# A minibinder interface on a Bacillota ATP-cone protein

Target, an ATP-cone domain-containing protein from Bacillota (possibly a single domain of it): MLKVVKRRGNIVDFNPDKIRTSVANSAADANVYLNERELELIANEVQKIISDVRGPDGTTSSYEIRGVVVRVLKNMGYKDIARLFYEGKQA

Starting minibinder, 90 residues: DKYSIEILIIRTFDLVLWYQMKLEIGNYSKENRKKAEEALKFLKDLYKILKKNENKKIPKKIKKEISKVLDEAYDLGEELFGVKYTDEPF

Predicted structure:
Amino acid sequence: MLKVVKRRGNIVDFNPDKIRTSVANSAADANVYLNERELELIANEVQKIISDVRGPDGTTSSYEIRGVVVRVLKNMGYKDIARLFYEGKQA
Amino acid sequence: DKYSIEILIIRTFDLVLWYQMKLEIGNYSKENRKKAEEALKFLKDLYKILKKNENKKIPKKIKKEISKVLDEAYDLGEELFGVKYTDEPF
């Protein structure tokens, strides 16, 4: 199972549900509805890419995950969602 | 072990990515931008040093000092960028 290093060095489990929720929130900000299947595909692809780079039991970090999510969203054609996810909420 | 060389490398890279992203998207005072750019350069150099020495035995005292420097870099980024470091929900 993938792990995530937090800012103080403690390690938590990688949780694809957190990716689905965060992507769904950014999609809502872009006025785009992503159904459960689409969110699951995005989260699974993020996990696959990180696993390919770090190994199936590898360790990653928060801003590495953010970069991979942006890449996946762009590759799937979700440019507005990718931008909002990368920047956070617009001022 | 949160002080292991592997963990220190990952934390340093996370900081590099965070600083790069904030400098790319944010508007900061000339002073804060300069300080953040200097910190980013230091973090990139530290990452290179850690990677070069990744397979070497490093005294635990030194690894703890590096960890403290990384803690300070997270705190400094919060001050300079005016935000809390947000590694949730991930």
């Amino acid at each position: 199972m993938l792990k995530v290093v937090k800012r103080r060095g403690n390690i938590v489990d990688f949780n694809p549900d957190k990716i689905r929720t965060s992507v769904a929130n950014s999609a809502a900000d872009a006025n785009v509805y992503l159904n459960e299947r689409e969110l699951e595909l995005i989260a699974n692809e993020v996990q696959k890419i990180i696993s390919d780079v770090r190994g199936p039991d590898g360790t990653t970090s928060s801003y590495e995950i953010r970069g991979v999510v942006v890449r996946v969203l762009k590759n799937m054609g979700y440019k507005d969602i990718a931008r909002l996810f990368y920047e956070g909420k617009q001022a | 072990d949160k002080y292991s060389i592997e963990i220190l490398i990952i934390r340093t890279f996370d900081l590099v990515l965070w600083y790069q992203m904030k400098l790319e998207i944010g508007n900061y005072s000339k002073e804060n931008r300069k300080k953040a750019e200097e910190a980013l350069k230091f973090l990139k150099d530290l990452y290179k040093i850690l990677k070069k020495n990744e397979n070497k035995k490093i005294p635990k005292k030194i690894k703890k000092e590096i960890s403290k420097v990384l803690d300070e870099a997270y705190d400094l980024g919060e001050e300079l960028f005016g935000v809390k470091y947000t590694d949730e929900p991930f």

The site spans the target's N-terminal strands and the loop carrying R7 and R8, the stretch from T59 to R66, and helical residues near I19 and Y86. Binder helix 1 runs from target V5 past Y63 to Y86. Binder helix 3 faces target R7 and R8, and the binder's tail ends among target I19, I65, R66 and F85.

The structures and binding effects described here, however plausible, are computed and not measured. Each trial is compared with the parent, the best design up to that point.

## The tail and the contacts near the target's N-terminus

Trial 1 makes the binder swaps Y74D and F90W, and the variant is predicted to underperform the parent by a wide margin. Binder D74 replaces ring packing against target R7 with a salt bridge. W90 stays near target I65 and F85 but loses I19 and a backbone hydrogen bond to target K6, and helix 1 sheds contacts too. The indole may be too large for this spot, though either swap could be responsible.

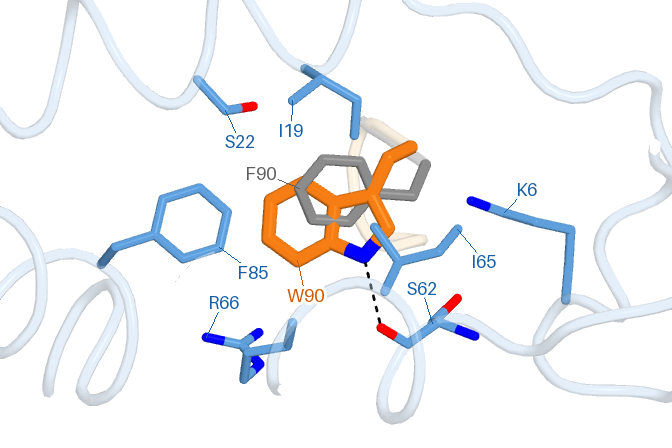
Binder F90W near target I19, I65 and F85, with the old side chain gray, the new one orange and target residues blue. Dashes in these pictures mark polar contacts in a single prediction; the discussion ignores those that don't recur across predictions.

Trial 2 pairs R11Q with Y85F, and predicted binding strength is about level with the parent. Binder Q11 gives up contact with target R8 but hydrogen-bonds to the target backbone at K6 and R7. The phenylalanine at binder position 85 still lies against target R7 and Y63. Neither the arginine's charge nor the tyrosine's hydroxyl appears essential. The parent stays, as it does after any tie.

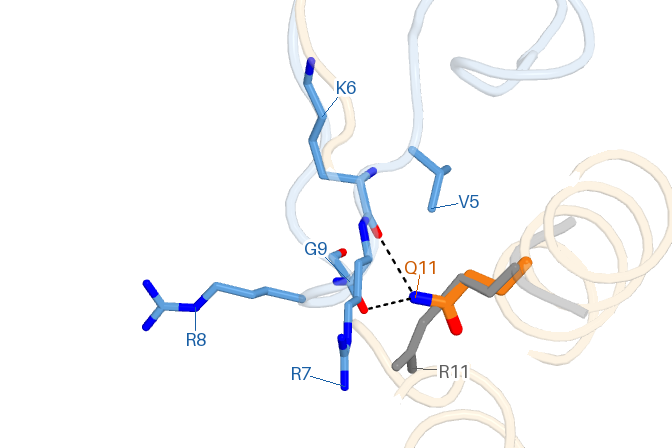
Binder R11Q beside target V5, K6, R7 and R8.

For trial 3, K2E with I7V, the computed verdict is steady. Binder E2 touches target G9 as the lysine does, and V7 keeps the isoleucine's contacts with target V5, G9 and I11. A smaller branched hydrophobe seems sufficient to cover these strands.

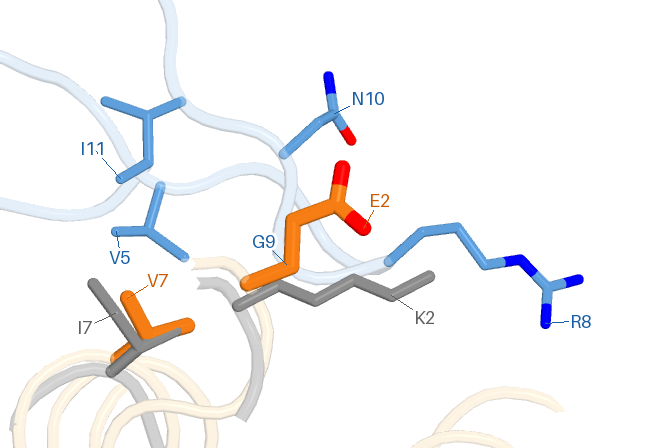
Binder I7V and K2E near target V5, G9 and I11.

Trial 4 combines Y74R and T86F, and the variant is expected to associate far less readily than the parent. No reliable bound arrangement emerges, so the new contacts are unknown. In the parent, binder Y74 rests on target R7, while T86 only grazes target Y63 and R66. Repulsion between arginines or crowding by the new ring is plausible.

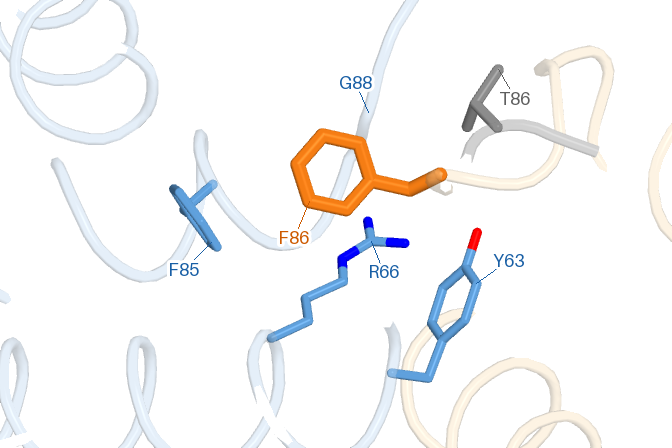
Binder T86F with target Y63, R66, F85 and G88.

## Helix 1 and the acidic face of helix 3

With I10T and I25T in place in trial 5, the binder is predicted to outperform the parent. Binder I10 offers only nonpolar contact to target V5 and T59. T10 keeps target V5, hydrogen-bonds to T59 and reaches T60 and S61, so a small hydroxyl-bearing residue seems to suit this polar loop. Binder T25 stays against target Y86. Elsewhere, binder E6 gains a hydrogen bond to target T59, and binder M21 reaches target R66. Neither swap is tested alone, and both carry forward into the new parent.

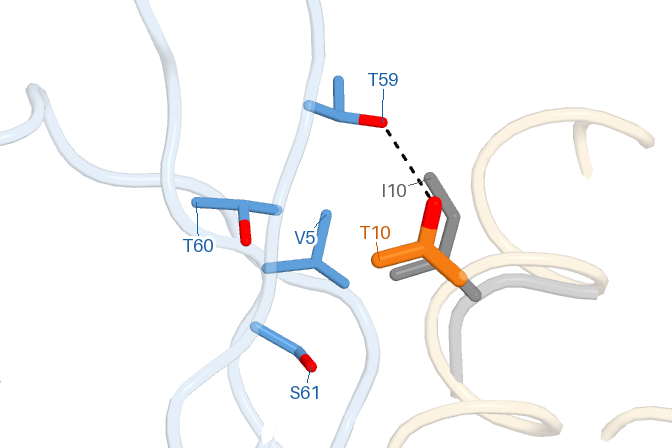
Binder I10T beside target V5, T59, T60 and S61.

Trial 6 introduces D71E and T86D, and modelled binding strength seems level with the parent. Binder D71 only brushes target R7 in this parent, whereas the longer E71 forms salt bridges with target R7 and R8. Binder position 86 remains peripheral. The added pairing brings no evident benefit, perhaps because other acids already serve target R7.

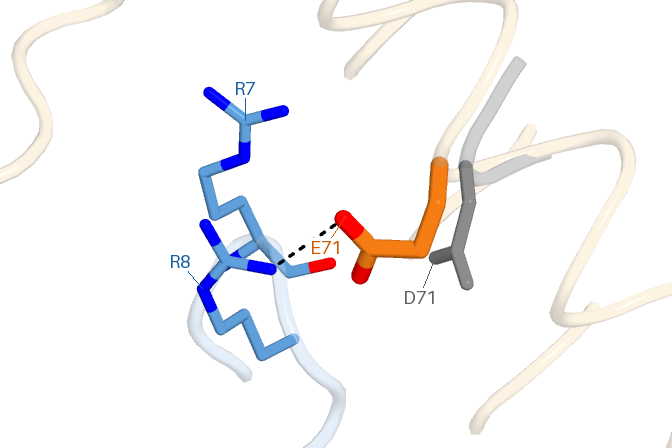
Binder D71E facing target R7 and R8.

For trial 7, D14L with E24L, the computed verdict is much worse. Binder D14 hydrogen-bonds to target S61 and the backbone of S62 and Y63, at the start of a helix, where exposed amides favor a carboxylate. Leucine can only rest against target T60 and S61. Binder L24 loses the hydrogen bond to target Y86, and the bonds to target T59 also disappear. Losing the helix cap is a likely cost, though the swaps are not separated.

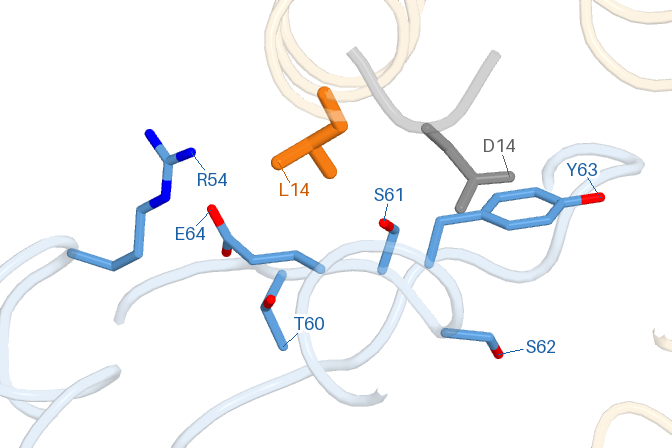
Binder D14L near target T60, S61, S62 and Y63.

Trial 8 makes D75A and E78R, and the variant is predicted to associate far less readily than the parent. Both original acids form salt bridges with target R7, and neither replacement holds a stable contact. Binder Y85 also loses its hold on target R7 and Y63. Removing the acids and adding a positive charge probably makes this face a poor home for the target's arginine.

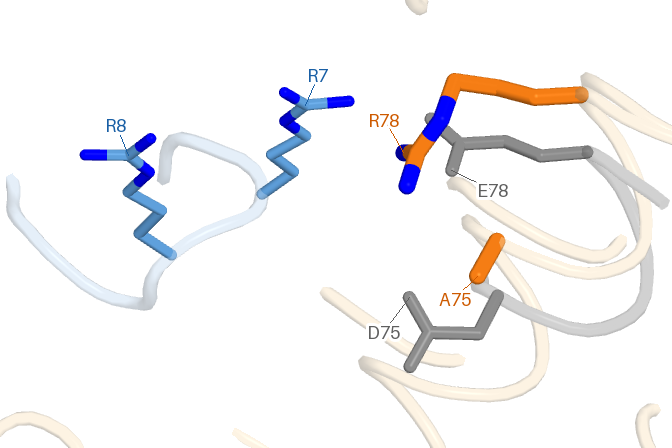
Binder E78R and D75A with target R7 and R8.

## The aromatic residues of helix 3 and the tail

With Y74F and F90Y in trial 9, the binder is expected to fall well short of the parent. Binder F74 preserves the contact with target R7. Y90, however, leaves target S62 and F85 for V4, N15 and K18, hydrogen-bonding to the target backbone at N15. This suggests that a hydroxyl fits poorly where the phenylalanine sits, although a cost from Y74F cannot be excluded.

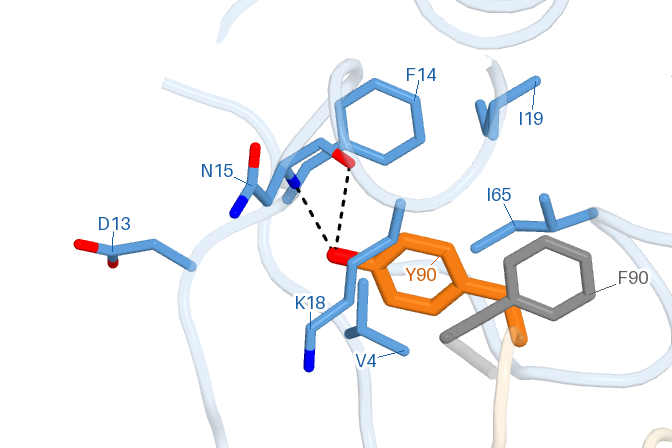
Binder F90Y among target V4, N15, K18, I19 and I65.

Trial 10 pairs Y85Q with F90E, and predicted binding strength is far lower than for the parent. Binder Q85 keeps target Y63 but loses R7. E90 retains only a glancing contact with target I65, as might be expected of a charge offered to a largely nonpolar pocket. Removing either ring could contribute.

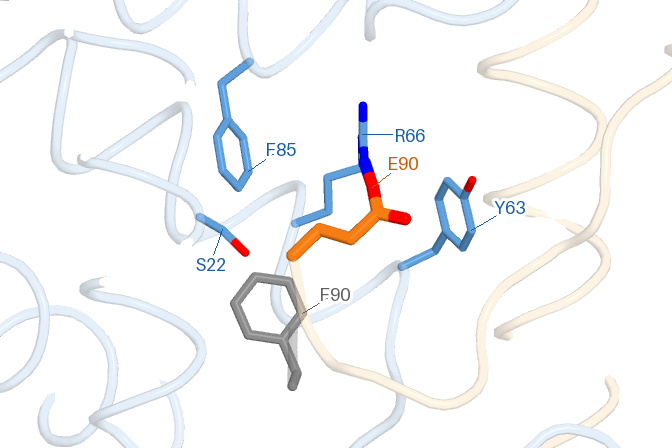
Binder F90E with target S22, Y63, R66 and F85, the old binder laid onto the new pose.

## Along helix 1 and its flanks

For trial 11, M21A with T86N, the computed verdict is essentially unchanged. Binder A21 still touches target Y63 and Y86, though it no longer reaches R66, and binder N86 stays at the fringe. The methionine's length appears to add little.

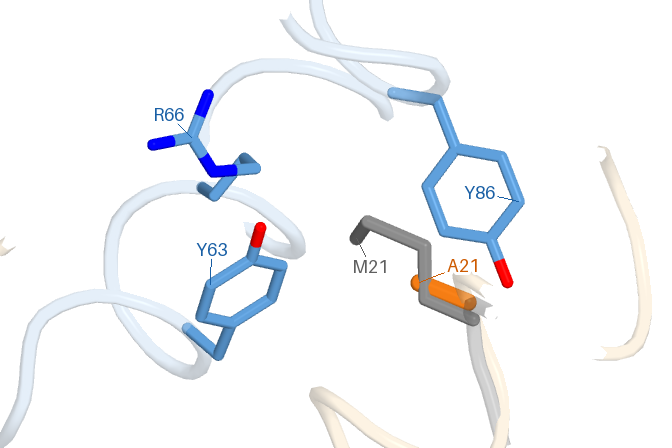
Binder M21A beside target Y63, R66 and Y86.

Trial 12 combines E6K and D75S, and the variant is expected to associate about as readily as the parent. The new lysine loses the hydrogen bond to target T59, and the serine loses the salt bridge to target R7. Both interactions look dispensable. By inference, the drop in trial 8 owes more to E78R, or to losing both acids together, than to removing binder D75.

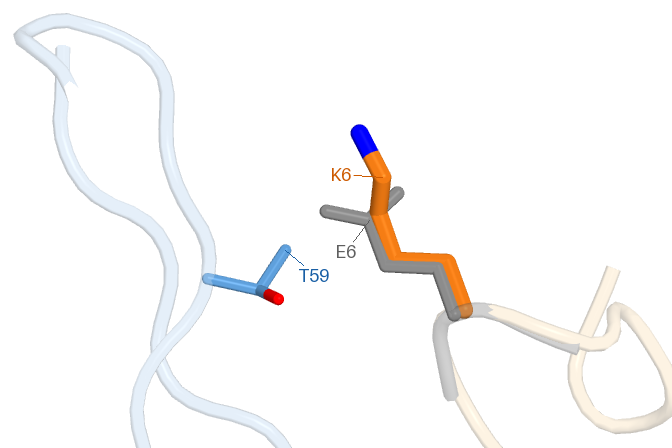
Binder E6K near target T59.

With R11H and Y74K in trial 13, the binder is predicted to underperform the parent badly. The pose shifts. Binder H11 meets target Y63 in place of V5, R8 and the R7 backbone, while binder K74 finds no lasting partner. Histidine may be unable to make the backbone bond that arginine and glutamine share, and lysine may be repelled by target R7.

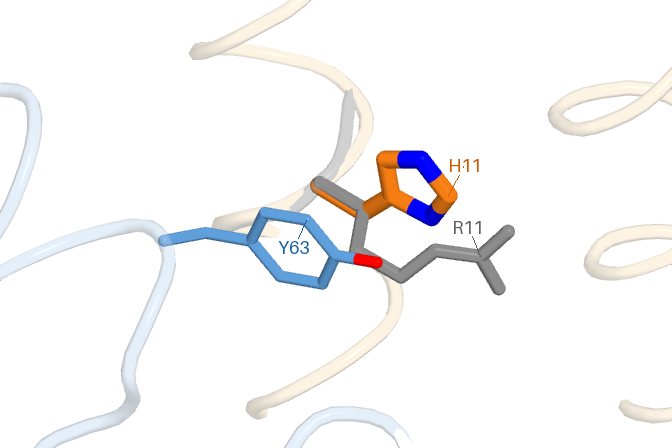
Binder R11H with target Y63, the old binder laid onto the new pose.

## The edges of the site

Trial 14 introduces E24D and P89E, and predicted binding strength is higher than for the parent. Binder D24 keeps the hydrogen bond to target Y86 and adds packing against it. Binder E89 trades the proline's contact with target S22 for a salt bridge to target R66. Binder K22 now hydrogen-bonds to the target backbone at E87 and K89, and binder V83 meets target A91, although the tail loses some hydrogen bonds. Charge pairing and a closer fit at the target's C-terminus may both help. Both swaps carry forward.

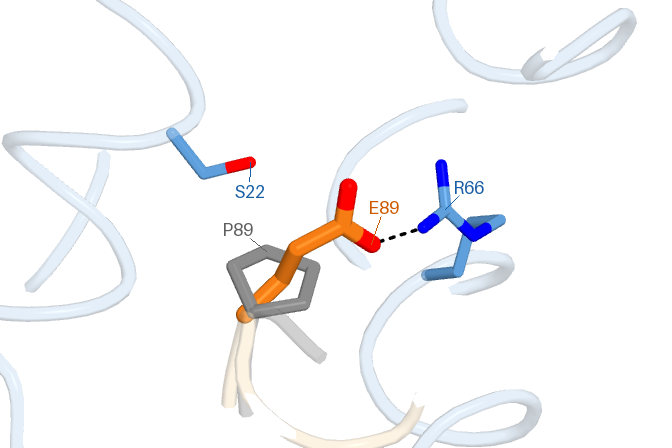
Binder P89E near target S22 and R66.

For trial 15, D24Y with G26S, the computed verdict is worse. Binder Y24 touches target Y86 without the hydrogen bond, and S26 loses the glycine's faint contact with target Q90. Binder K22 also releases the target backbone. Either the bulky ring or the loss of a flexible glycine could disturb the end of helix 1.

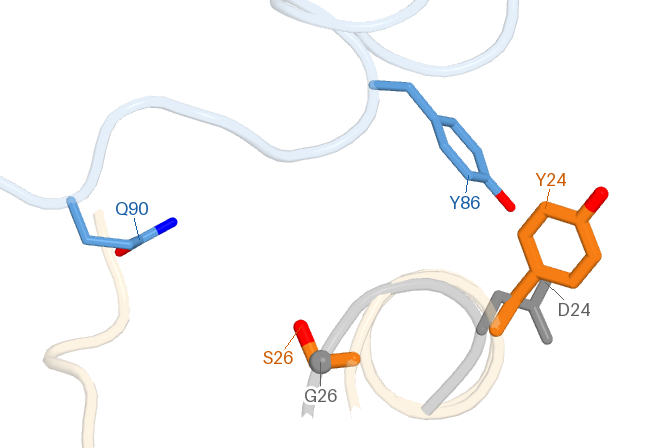
Binder D24Y and G26S with target Y86 and Q90.

Trial 16 makes I7N and G26D, and the variant is predicted to associate less readily than the parent. Binder N7 keeps target V5 and hydrogen-bonds to the G9 backbone, but loses target I11. Binder D26 has no stable partner, and K22 again loses its backbone bonds. That loss accompanies both replacements of G26, hinting that glycine helps shape this loop, though reduced hydrophobic cover may matter too.

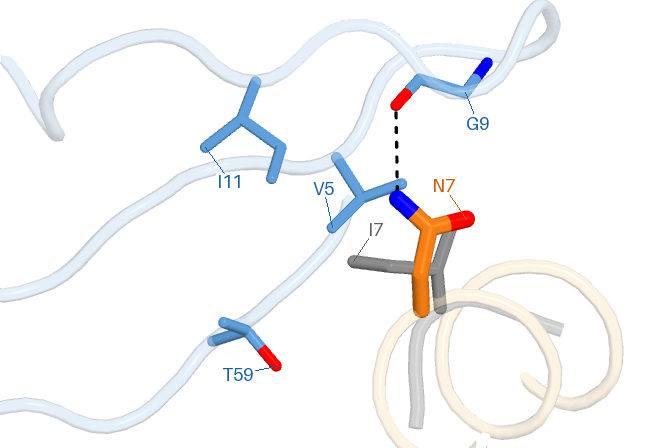
Binder I7N near target V5, G9, I11 and T59.

With I7W and V83F in trial 17, the binder is expected to underperform the parent. Binder W7 retains target V5 and I11 but not G9, while F83 meets target Q90 and A91 as the valine does. Binder R11 and D71 lose interactions with target R8. Extra bulk may be the cause, but the contacts do not show which swap matters.

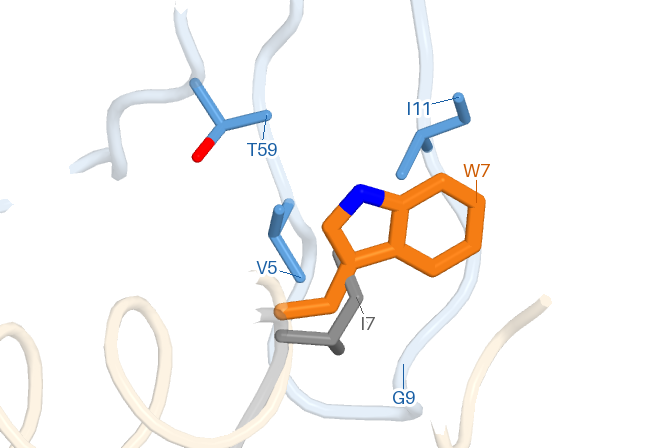
Binder I7W near target V5, G9, I11 and T59.

## The whole interface

The best design is the trial 14 variant, which carries I10T, E24D, I25T and P89E and is predicted to bind far better than the start.

Its sequence: DKYSIEILITRTFDLVLWYQMKLDTGNYSKENRKKAEEALKFLKDLYKILKKNENKKIPKKIKKEISKVLDEAYDLGEELFGVKYTDEEF

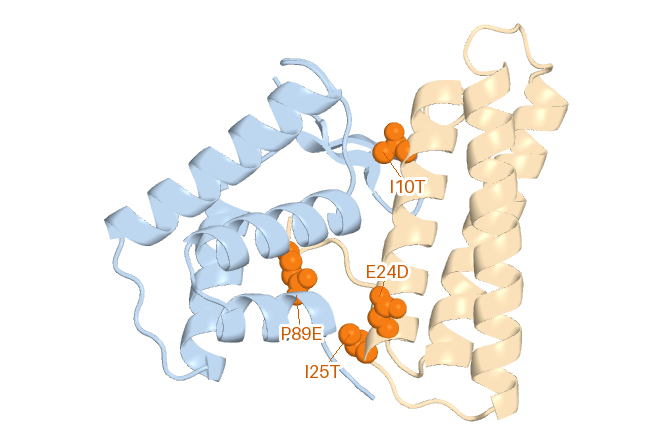
The final complex, with the target pale blue, the binder pale orange and the side chains that differ from the start as orange spheres.

Because the swaps come in pairs, preferences at single positions are inferences. At the center of the site, the predictions favor binder D14 to cap the target helix at S62 and Y63, and phenylalanine at binder position 90 against target I19, I65 and F85. Around target R7, they favor rings at binder positions 74 and 85, an acid at 78, and arginine or glutamine at 11 to bond with the backbone.

Toward the edges, they favor isoleucine or valine at binder position 7, threonines at 10 and 25, aspartate at 24, glycine at 26, and glutamate at 89 opposite target R66. Binder positions 2, 6, 21, 71 and 75 tolerate some change, and 86 accepts small polar residues.

The predictions argue against positive charge facing target R7, leucine in place of the helix cap, a polar or bulky residue at binder position 7, and a larger or more polar side chain in place of binder F90.